# A minibinder against a Natronosalvus DUF7344 protein

The target was a DUF7344 domain-containing protein from Natronosalvus.

Target sequence: MTTNIPSPALFEQAGEVTSTFDLLADQRRRVVVRYLEETTGPATLGELAEEISVRESSGRLHSISDHADAQHDHLRSITISLHHVHIPKLADADAIDYDPETKTALLTETGERIAARMDAICGEPRDTYDRSS

Starting binder sequence: MYKLIRRIFRRILRMVESGGDEAYYYFREYLGFSSVDDVEYLIRSILKMSDEELEEYFEDDEYREFFEFVIKEFEER

Predicted complex (target, then binder):
């Protein structure tokens, strides 16, 4: 009898659901998951970094530093954060398969489920947030 | 070179762990993290790098400039 408390969800709530919320709390990790879902194929660390850079530059004071050096510094900082933090955390959660030799990430079945739930968890996915500005 | 880099990053980690706002904010703003946990994760990840991995970093312009930038900023502190 599990109608009010799905008993299998005890394992899920204690581990996977909490981990998913923590994983998706960072915007850059959300961009990675979304990008891989949209491309339905692998993406290099460099391609992921460029996607993040474009999205972060679209309405920010980073446009004040549109100098080539500043854009290069921003892309470098994103690349470092992906390599050392976001890719490892996504891989540890089984959301992606990452090949360090080719520096290529691919969304797993778990990652596809996470991507599908991003709209419900966040309530405002990137595609629907049209700023009209 | 690699021993110096590890010494600098260990010092940075101690500053962040002890509530050293300046070090934490520097990495947070420079790398775009939204939490102390991600900043500490980064520093620990770098400290786990082998000499071989660090050597690859210095051969790559993107990563070499990062290390040089960090050294410059924290050498003056």
């Amino acid at each position: 009898m599990t109608t009010n408390i799905p008993s299998p969800a005890l394992f899920e709530q204690a581990g996977e659901v909490t981990s998913t919320f923590d994983l998706l709390a960072d915007q850059r990790r959300r961009v990675v998951v979304r990008y891989l879902e949209e491309t339905t194929g692998p993406a290099t660390l460099g391609e992921l970094a460029e996607e993040i850079s474009v999205r972060e530059s679209s309405g920010r004071l980073h446009s004040i530093s549109d100098h080539a050096d500043a854009q290069h510094d921003h892309l470098r900082s994103i690349t470092i954060s992906l390599h050392h933090v976001h890719i490892p955390k996504l891989a540890d959660a089984d959301a992606i398969d990452y090949d360090p030799e080719t520096k290529t990430a691919l969304l797993t079945e778990t990652g596809e489920r996470i991507a599908a739930r991003m709209d419900a968890i966040c309530g405002e996915p990137r595609d629907t947030y049209d700023r009209s500005s | 070179m690699y021993k110096l880099i590890r010494r600098i990053f260990r010092r940075i980690l101690r500053m962040v762990e002890s509530g050293g706002d300046e070090a934490y904010y520097y990495f947070r703003e420079y790398l775009g993290f939204s939490s102390v946990d991600d900043v500490e994760y980064l520093i620990r990840s770098i400290l786990k790098m082998s000499d071989e991995e660090l050597e690859e970093y210095f051969e790559d312009d993107e990563y070499r400039e990062f290390f040089e930038f960090v050294i410059k900023e924290f050498e003056e502190r």

All structures and binding effects described here were computed, and none was measured.

## Binder helices 2 and 3

The first variant changed the binder's tyrosine 30 to glutamine in helix 2, where the ring had only grazed target Ser77. Predicted affinity was higher, and this design became the current lead. Gln30 made the same marginal contact, so the interface offered no explanation for the gain.

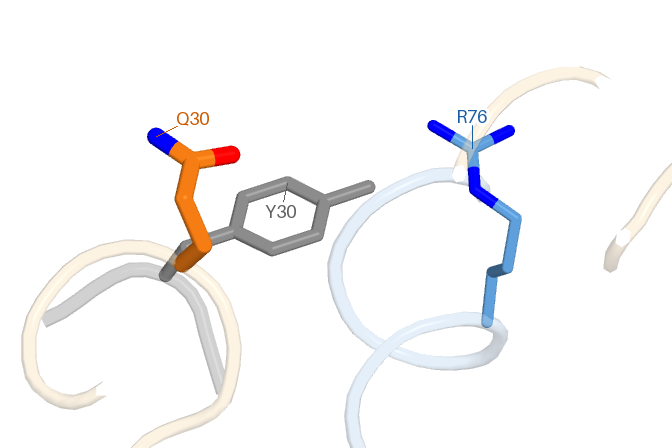
Tyrosine 30 to glutamine is shown with target Arg76, with the old side chain gray, the new one orange and target residues blue. Dashes in these pictures mark polar contacts in a single prediction; the text follows the consensus of the predictions, so the two can differ.

In helix 3, tyrosine 41 to arginine was paired with leucine 42 to glutamine. Both original residues lay against target His84 and Val85, and the tyrosine also reached Pro88 and Lys89. The variant underperformed badly in silico, and no reliable binding arrangement emerged. The two polar side chains probably covered this patch poorly, although their separate effects were unknown.

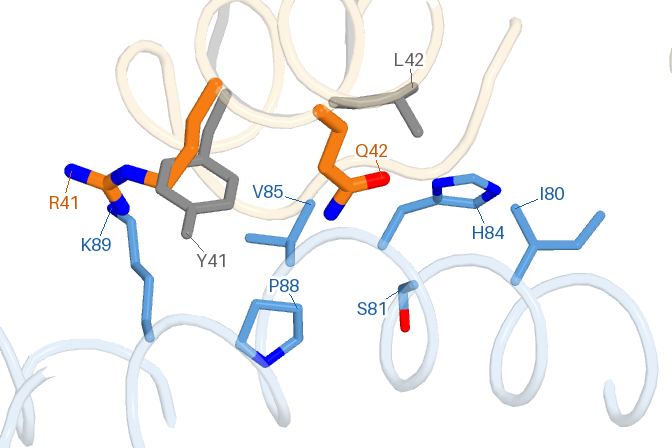
Tyrosine 41 to arginine and leucine 42 to glutamine are overlaid on the earlier pose, near target His84, Val85, Pro88 and Lys89.

Serine 45 to threonine, also in helix 3, came with glutamate 62 to valine in helix 5. Ser45 had hydrogen-bonded to target His84, while Glu62 rested against target Arg76. The result was a large predicted loss. Thr45 bonded to the backbone of target His84, and binder Ile46 lost contact with that histidine. Val62 touched target Arg76 and Ile80, and binder Tyr63 gained contact with target His83. The extra methyl group at 45 may have disturbed a close fit, but the valine could also have been responsible.

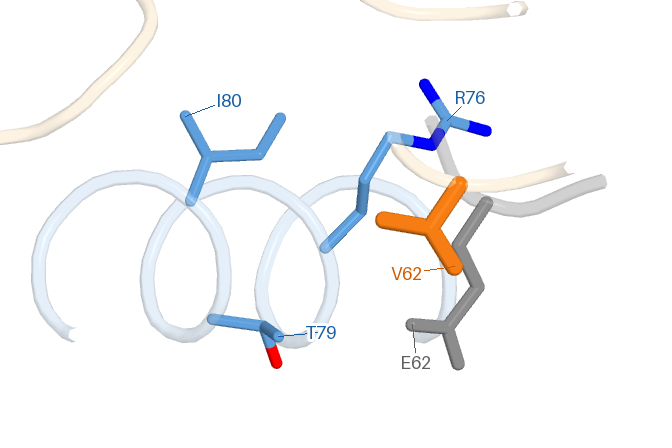
Glutamate 62 to valine is shown with target Arg76, Thr79 and Ile80.

Another variant combined leucine 42 to asparagine with glutamate 62 to valine, altering the leucine's contact with target His84 and Val85 and the glutamate's with target Arg76. Predicted affinity was much lower, and the binder could not be placed with confidence. Both variants with an amide at 42 had thus lost a defined pose, suggesting a need for a nonpolar residue there, though neither tested it alone.

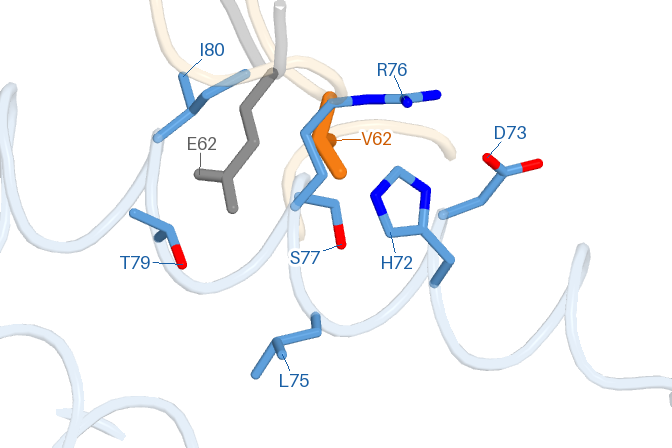
Glutamate 62 to valine is overlaid on the earlier pose, among target His72, Arg76, Thr79 and Ile80.

## The loop after binder helix 2

Phenylalanine 33 to leucine was tried with arginine 77 to glutamine. Binder Phe33 reached from the loop to target Ser81, Val85 and His86, whereas the binder's terminal Arg77 had no lasting target contact. The pair was predicted to be beneficial, and both substitutions were carried forward. Leu33 touched only target Val85, and Gln77 remained unengaged. The contacts did not explain the gain, which might have reflected an easier fit of the loop or the change in charge.

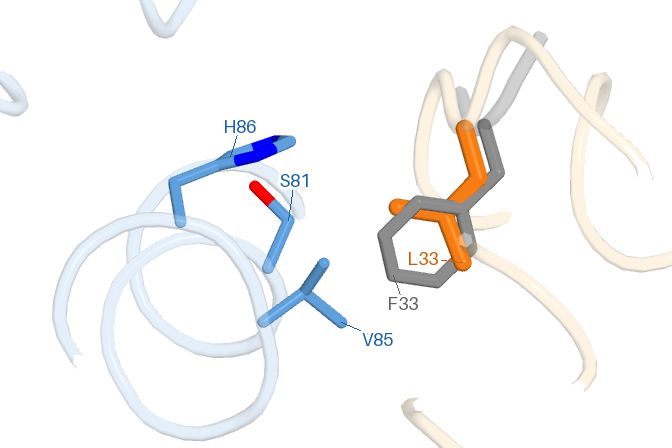
Phenylalanine 33 to leucine is shown with target Ser81, Val85 and His86.

Next came leucine 31 to serine, glycine 32 to glutamate and phenylalanine 66 to leucine. Leu31, in helix 2, lay against target Ser77 and Ile80 and made a backbone hydrogen bond with target Arg28, which Gly32 brushed. Phe66 met target Ile80 from helix 5. This variant fell far below the current lead in silico and had no dependable pose. Less nonpolar cover over Ile80 and the loss of a flexible loop glycine were both plausible causes.

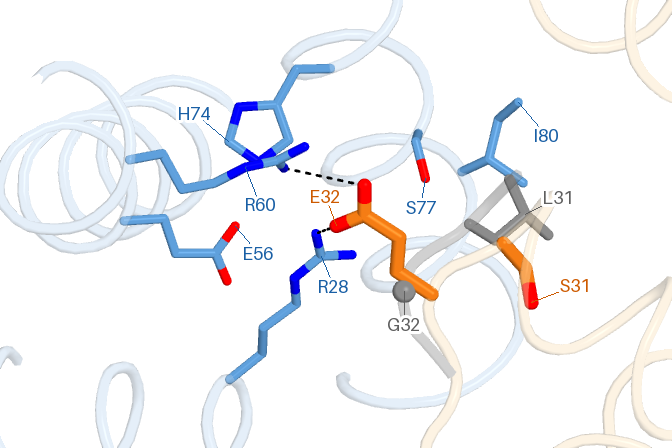
Leucine 31 to serine and glycine 32 to glutamate are shown with target Arg28, Ser77 and Ile80.

## Around target His84 and Ile80

Serine 45 to arginine, made alone, replaced a small hydrogen-bonding partner of target His84. The substitution was predicted to be deleterious. Arg45 lay along target His84 and Pro88 but lacked the hydrogen bond, suggesting that a compact hydroxyl suited this site better than a long, charged chain.

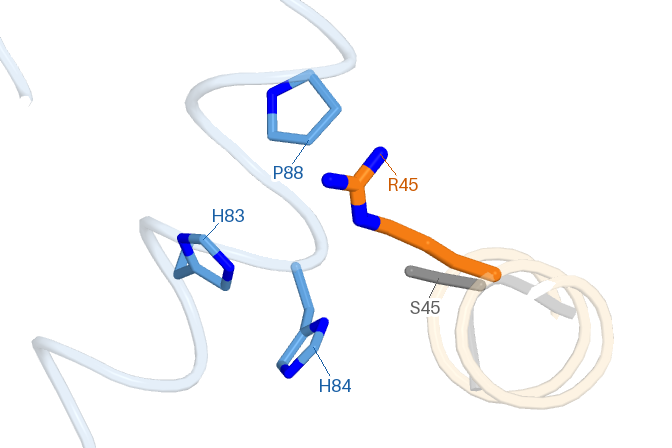
Serine 45 to arginine is shown with target His83, His84 and Pro88.

Leucine 31 to glutamate, tyrosine 57 to histidine and tyrosine 63 to arginine were introduced together. Leu31 and helix 5's Tyr63 had both touched target Ile80, while Tyr57 in helix 4 hydrogen-bonded to target His83 and His84. Predicted affinity dropped sharply. Glu31 kept the backbone bond with target Arg28 but left Ser77 and Ile80, and His57 scarcely reached the target histidines. Arg63 traded Ile80 for a hydrogen bond to target His83, close to the like charge of target Lys103. Lost packing probably mattered, but no single substitution could be blamed.

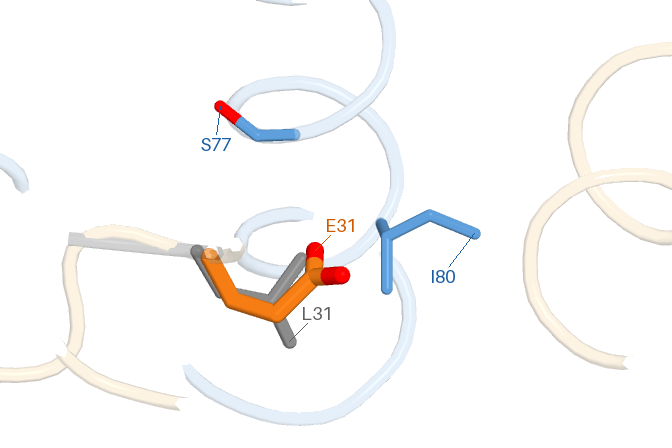
Leucine 31 to glutamate is shown with target Ser77 and Ile80.

## Binder helix 5 and target His72 and Arg76

Serine 45 to arginine was then combined with glutamate 62 to asparagine. In the current lead, Ser45 bonded to target His84, and Glu62 formed a hydrogen bond with target His72 and a salt bridge with target Arg76. The variant underperformed in silico. Arg45 again lacked the serine's bond, and Asn62 merely rested against Arg76. A new hydrogen bond from binder Tyr63 to target His83 apparently did not compensate.

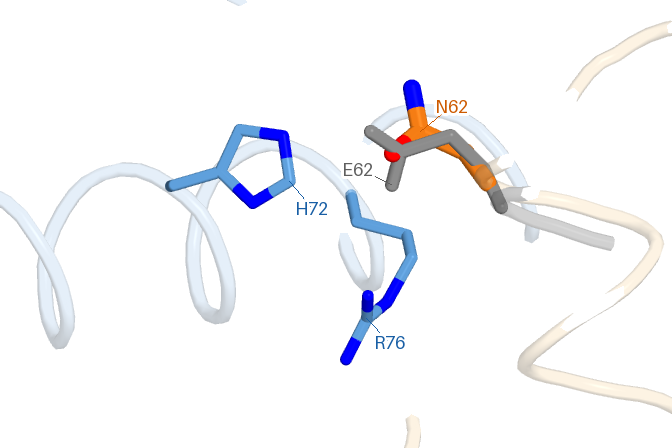
Glutamate 62 to asparagine in the double variant is shown with target His72 and Arg76.

Glutamate 62 to asparagine was also tested alone, removing the charge that paired with target Arg76. It was predicted to be neutral, and the current lead stayed unchanged. Asn62 kept the hydrogen bond to target His72 and still touched Arg76. The salt bridge therefore seemed dispensable, which pointed to Arg45 as the source of the preceding loss.

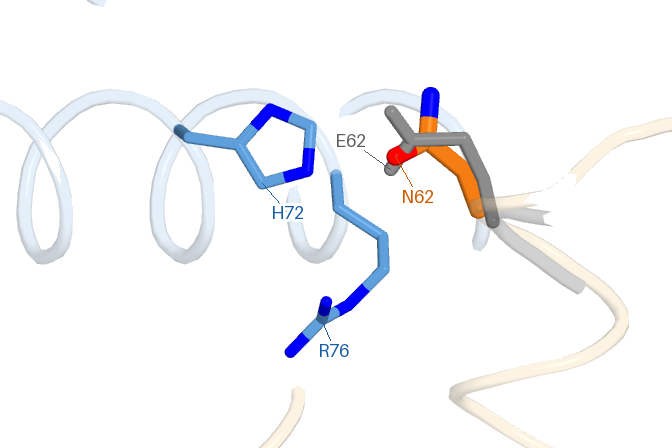
Glutamate 62 to asparagine alone is shown with target His72 and Arg76.

Within helix 5, glutamate 62 to asparagine was joined by tyrosine 63 to histidine and phenylalanine 66 to methionine. Both original rings had leaned on target Ile80. A large predicted loss followed. His63 and Met66 still reached Ile80, while Asn62 touched target Arg76 without bonding to His72. Since the asparagine alone had been neutral, poorer packing at 63, 66 or both was a reasonable inference.

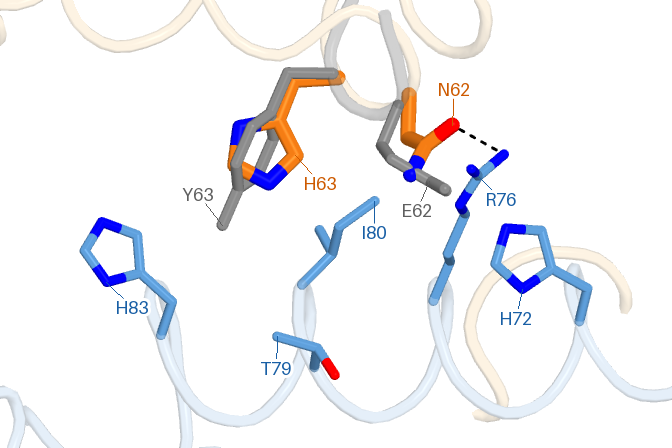
Glutamate 62 to asparagine and tyrosine 63 to histidine are shown with target His72, Arg76, Ile80 and His83.

## The target surface from Asp26 to Pro88

Leucine 33 to tyrosine and serine 34 to threonine, both in the loop, accompanied glutamate 62 to alanine. Leu33 had touched target Val85, Ser34 had hydrogen-bonded to target Asp26, and Glu62 had engaged target His72 and Arg76. The combination was predicted to be strongly deleterious. Thr34 had no steady partner, and Ala62 only skimmed target Arg76 and Ile80. Tyr33 added contact with target Ser81, and binder Tyr63 with target Thr79 and His83, but the lost polar interactions may have outweighed these additions.

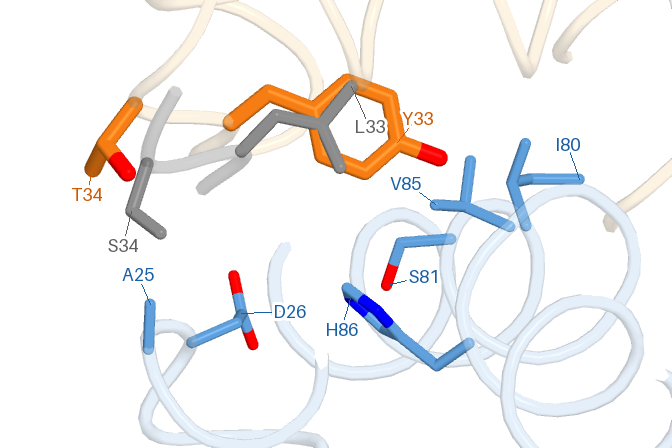
Leucine 33 to tyrosine and serine 34 to threonine are shown with target Asp26, Ser81 and Val85.

Leucine 42 to phenylalanine came with glutamate 62 to asparagine and tyrosine 63 to methionine. On the target, Leu42 had contacted His84 and Val85, Glu62 had held His72 and Arg76, and Tyr63 had touched Ile80. This variant outperformed the current lead in silico and replaced it. Phe42 kept the leucine's partners and extended to target Ile80, which Met63 also covered. Asn62 hydrogen-bonded to target His72 and made a backbone hydrogen bond with Arg76. The wider reach of the phenyl ring was a plausible contributor, although no variant isolated it.

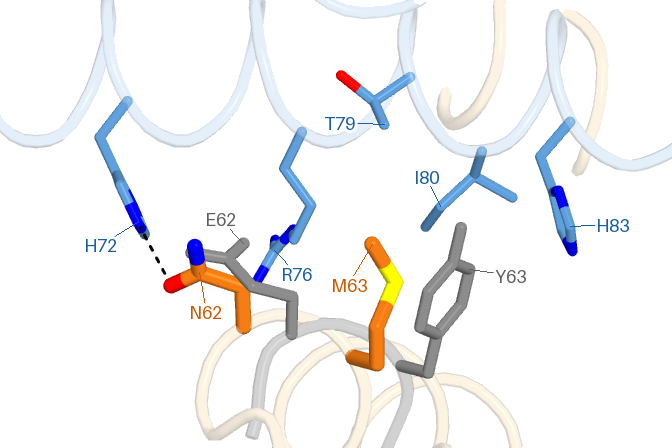
Glutamate 62 to asparagine and tyrosine 63 to methionine are shown with target His72, Arg76 and Ile80.

Leucine 13 to glutamate, serine 45 to arginine and phenylalanine 66 to leucine followed. Leu13 in helix 1 had no persistent target contact, Ser45 bonded to target His84, and Phe66 lay against target Arg76 and Ile80. Predicted affinity was far lower. Glu13 remained unengaged and Arg45 kept a bond to His84, but Leu66 no longer reached Arg76. Binder Ile46 and Asn62 also parted from target His84 and His72, respectively, suggesting a broad disturbance that could not be assigned to one substitution.

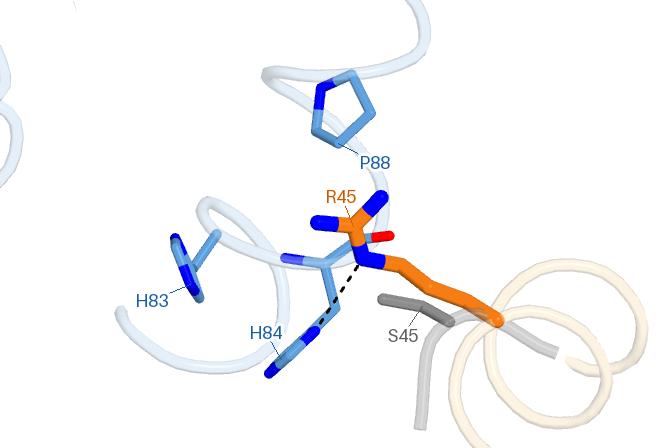
Serine 45 to arginine in the triple variant is shown with target His83, His84 and Pro88.

Serine 45 to arginine was then made alone in the current lead, again replacing the hydroxyl bonded to target His84. This time the predicted loss was large. Arg45 touched target His84 and Pro88 and bonded to the histidine's backbone. Arginine had now fared poorly with or without a hydrogen bond, so its bulk or charge was the likelier problem.

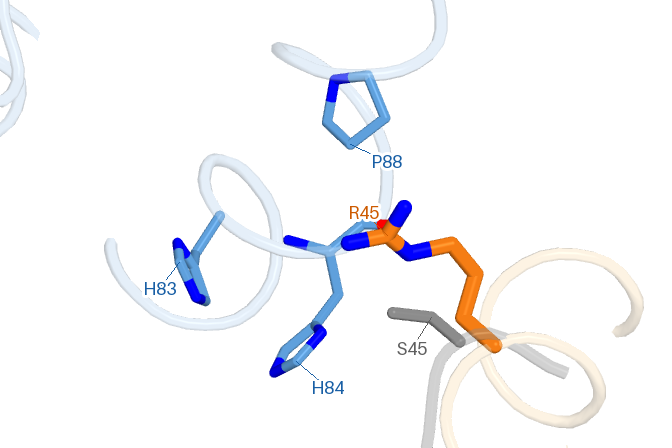
Serine 45 to arginine alone is shown with target His83, His84 and Pro88.

Asparagine 62 to serine shortened the binder side chain that bonded to target His72. Predicted affinity was essentially unchanged, and the substitution was not retained. Ser62 lost His72 but lay against target Arg76 and kept the backbone hydrogen bond with it, implying that the His72 contact was not essential.

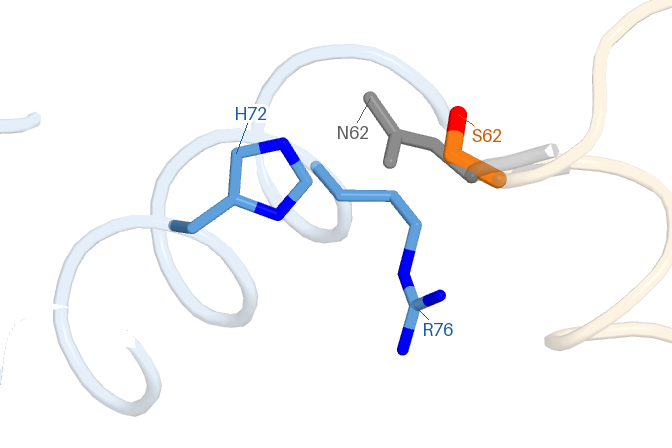
Asparagine 62 to serine is shown with target His72 and Arg76.

## The whole interface

The best design carried tyrosine 30 to glutamine, phenylalanine 33 to leucine, leucine 42 to phenylalanine, glutamate 62 to asparagine, tyrosine 63 to methionine and arginine 77 to glutamine. It far outperformed the starting binder in silico, and its interface was modelled with confidence.

Final binder sequence: MYKLIRRIFRRILRMVESGGDEAYYYFREQLGLSSVDDVEYFIRSILKMSDEELEEYFEDDNMREFFEFVIKEFEEQ

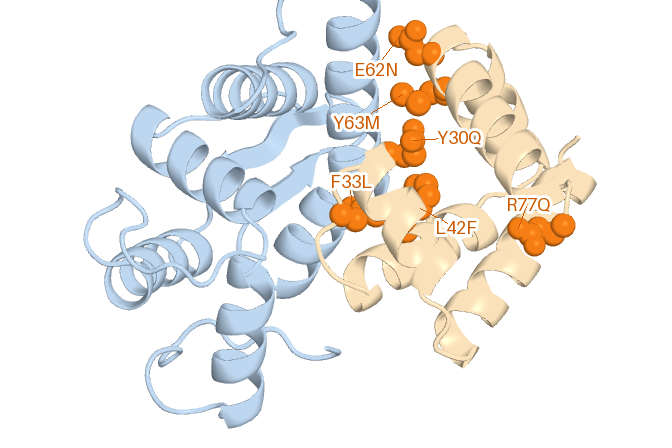
The final complex is shown with the target pale blue, the binder pale orange and side chains that differ from the start as orange spheres.

The predictions favored nonpolar and aromatic cover over target Ile80, His84 and Val85. Binder Leu31, Met63 and Phe66 gathered around Ile80, Leu33 and Tyr41 met Val85, and Phe42 spanned all three. Target His84 was further enclosed by binder Tyr41, Ile46 and Met49, with hydrogen bonds from Tyr57 and the small Ser45.

Polar contacts bordered this patch. Binder Ser34 bonded to target Asp26, while two binder residues that were never varied formed salt bridges, Asp38 with target Arg29 and Lys89, and Glu65 with target Arg76. Binder position 62 accepted glutamate, asparagine or serine, whereas valine and alanine appeared only in losing combinations.

The clearest substitution to avoid was arginine at binder position 45. With less certainty, because the changes came in groups, the predictions also favored keeping positions 31, 42 and 63 hydrophobic, retaining the aromatic residues at 41, 57 and 66, and leaving Gly32 and Ser34 in the loop.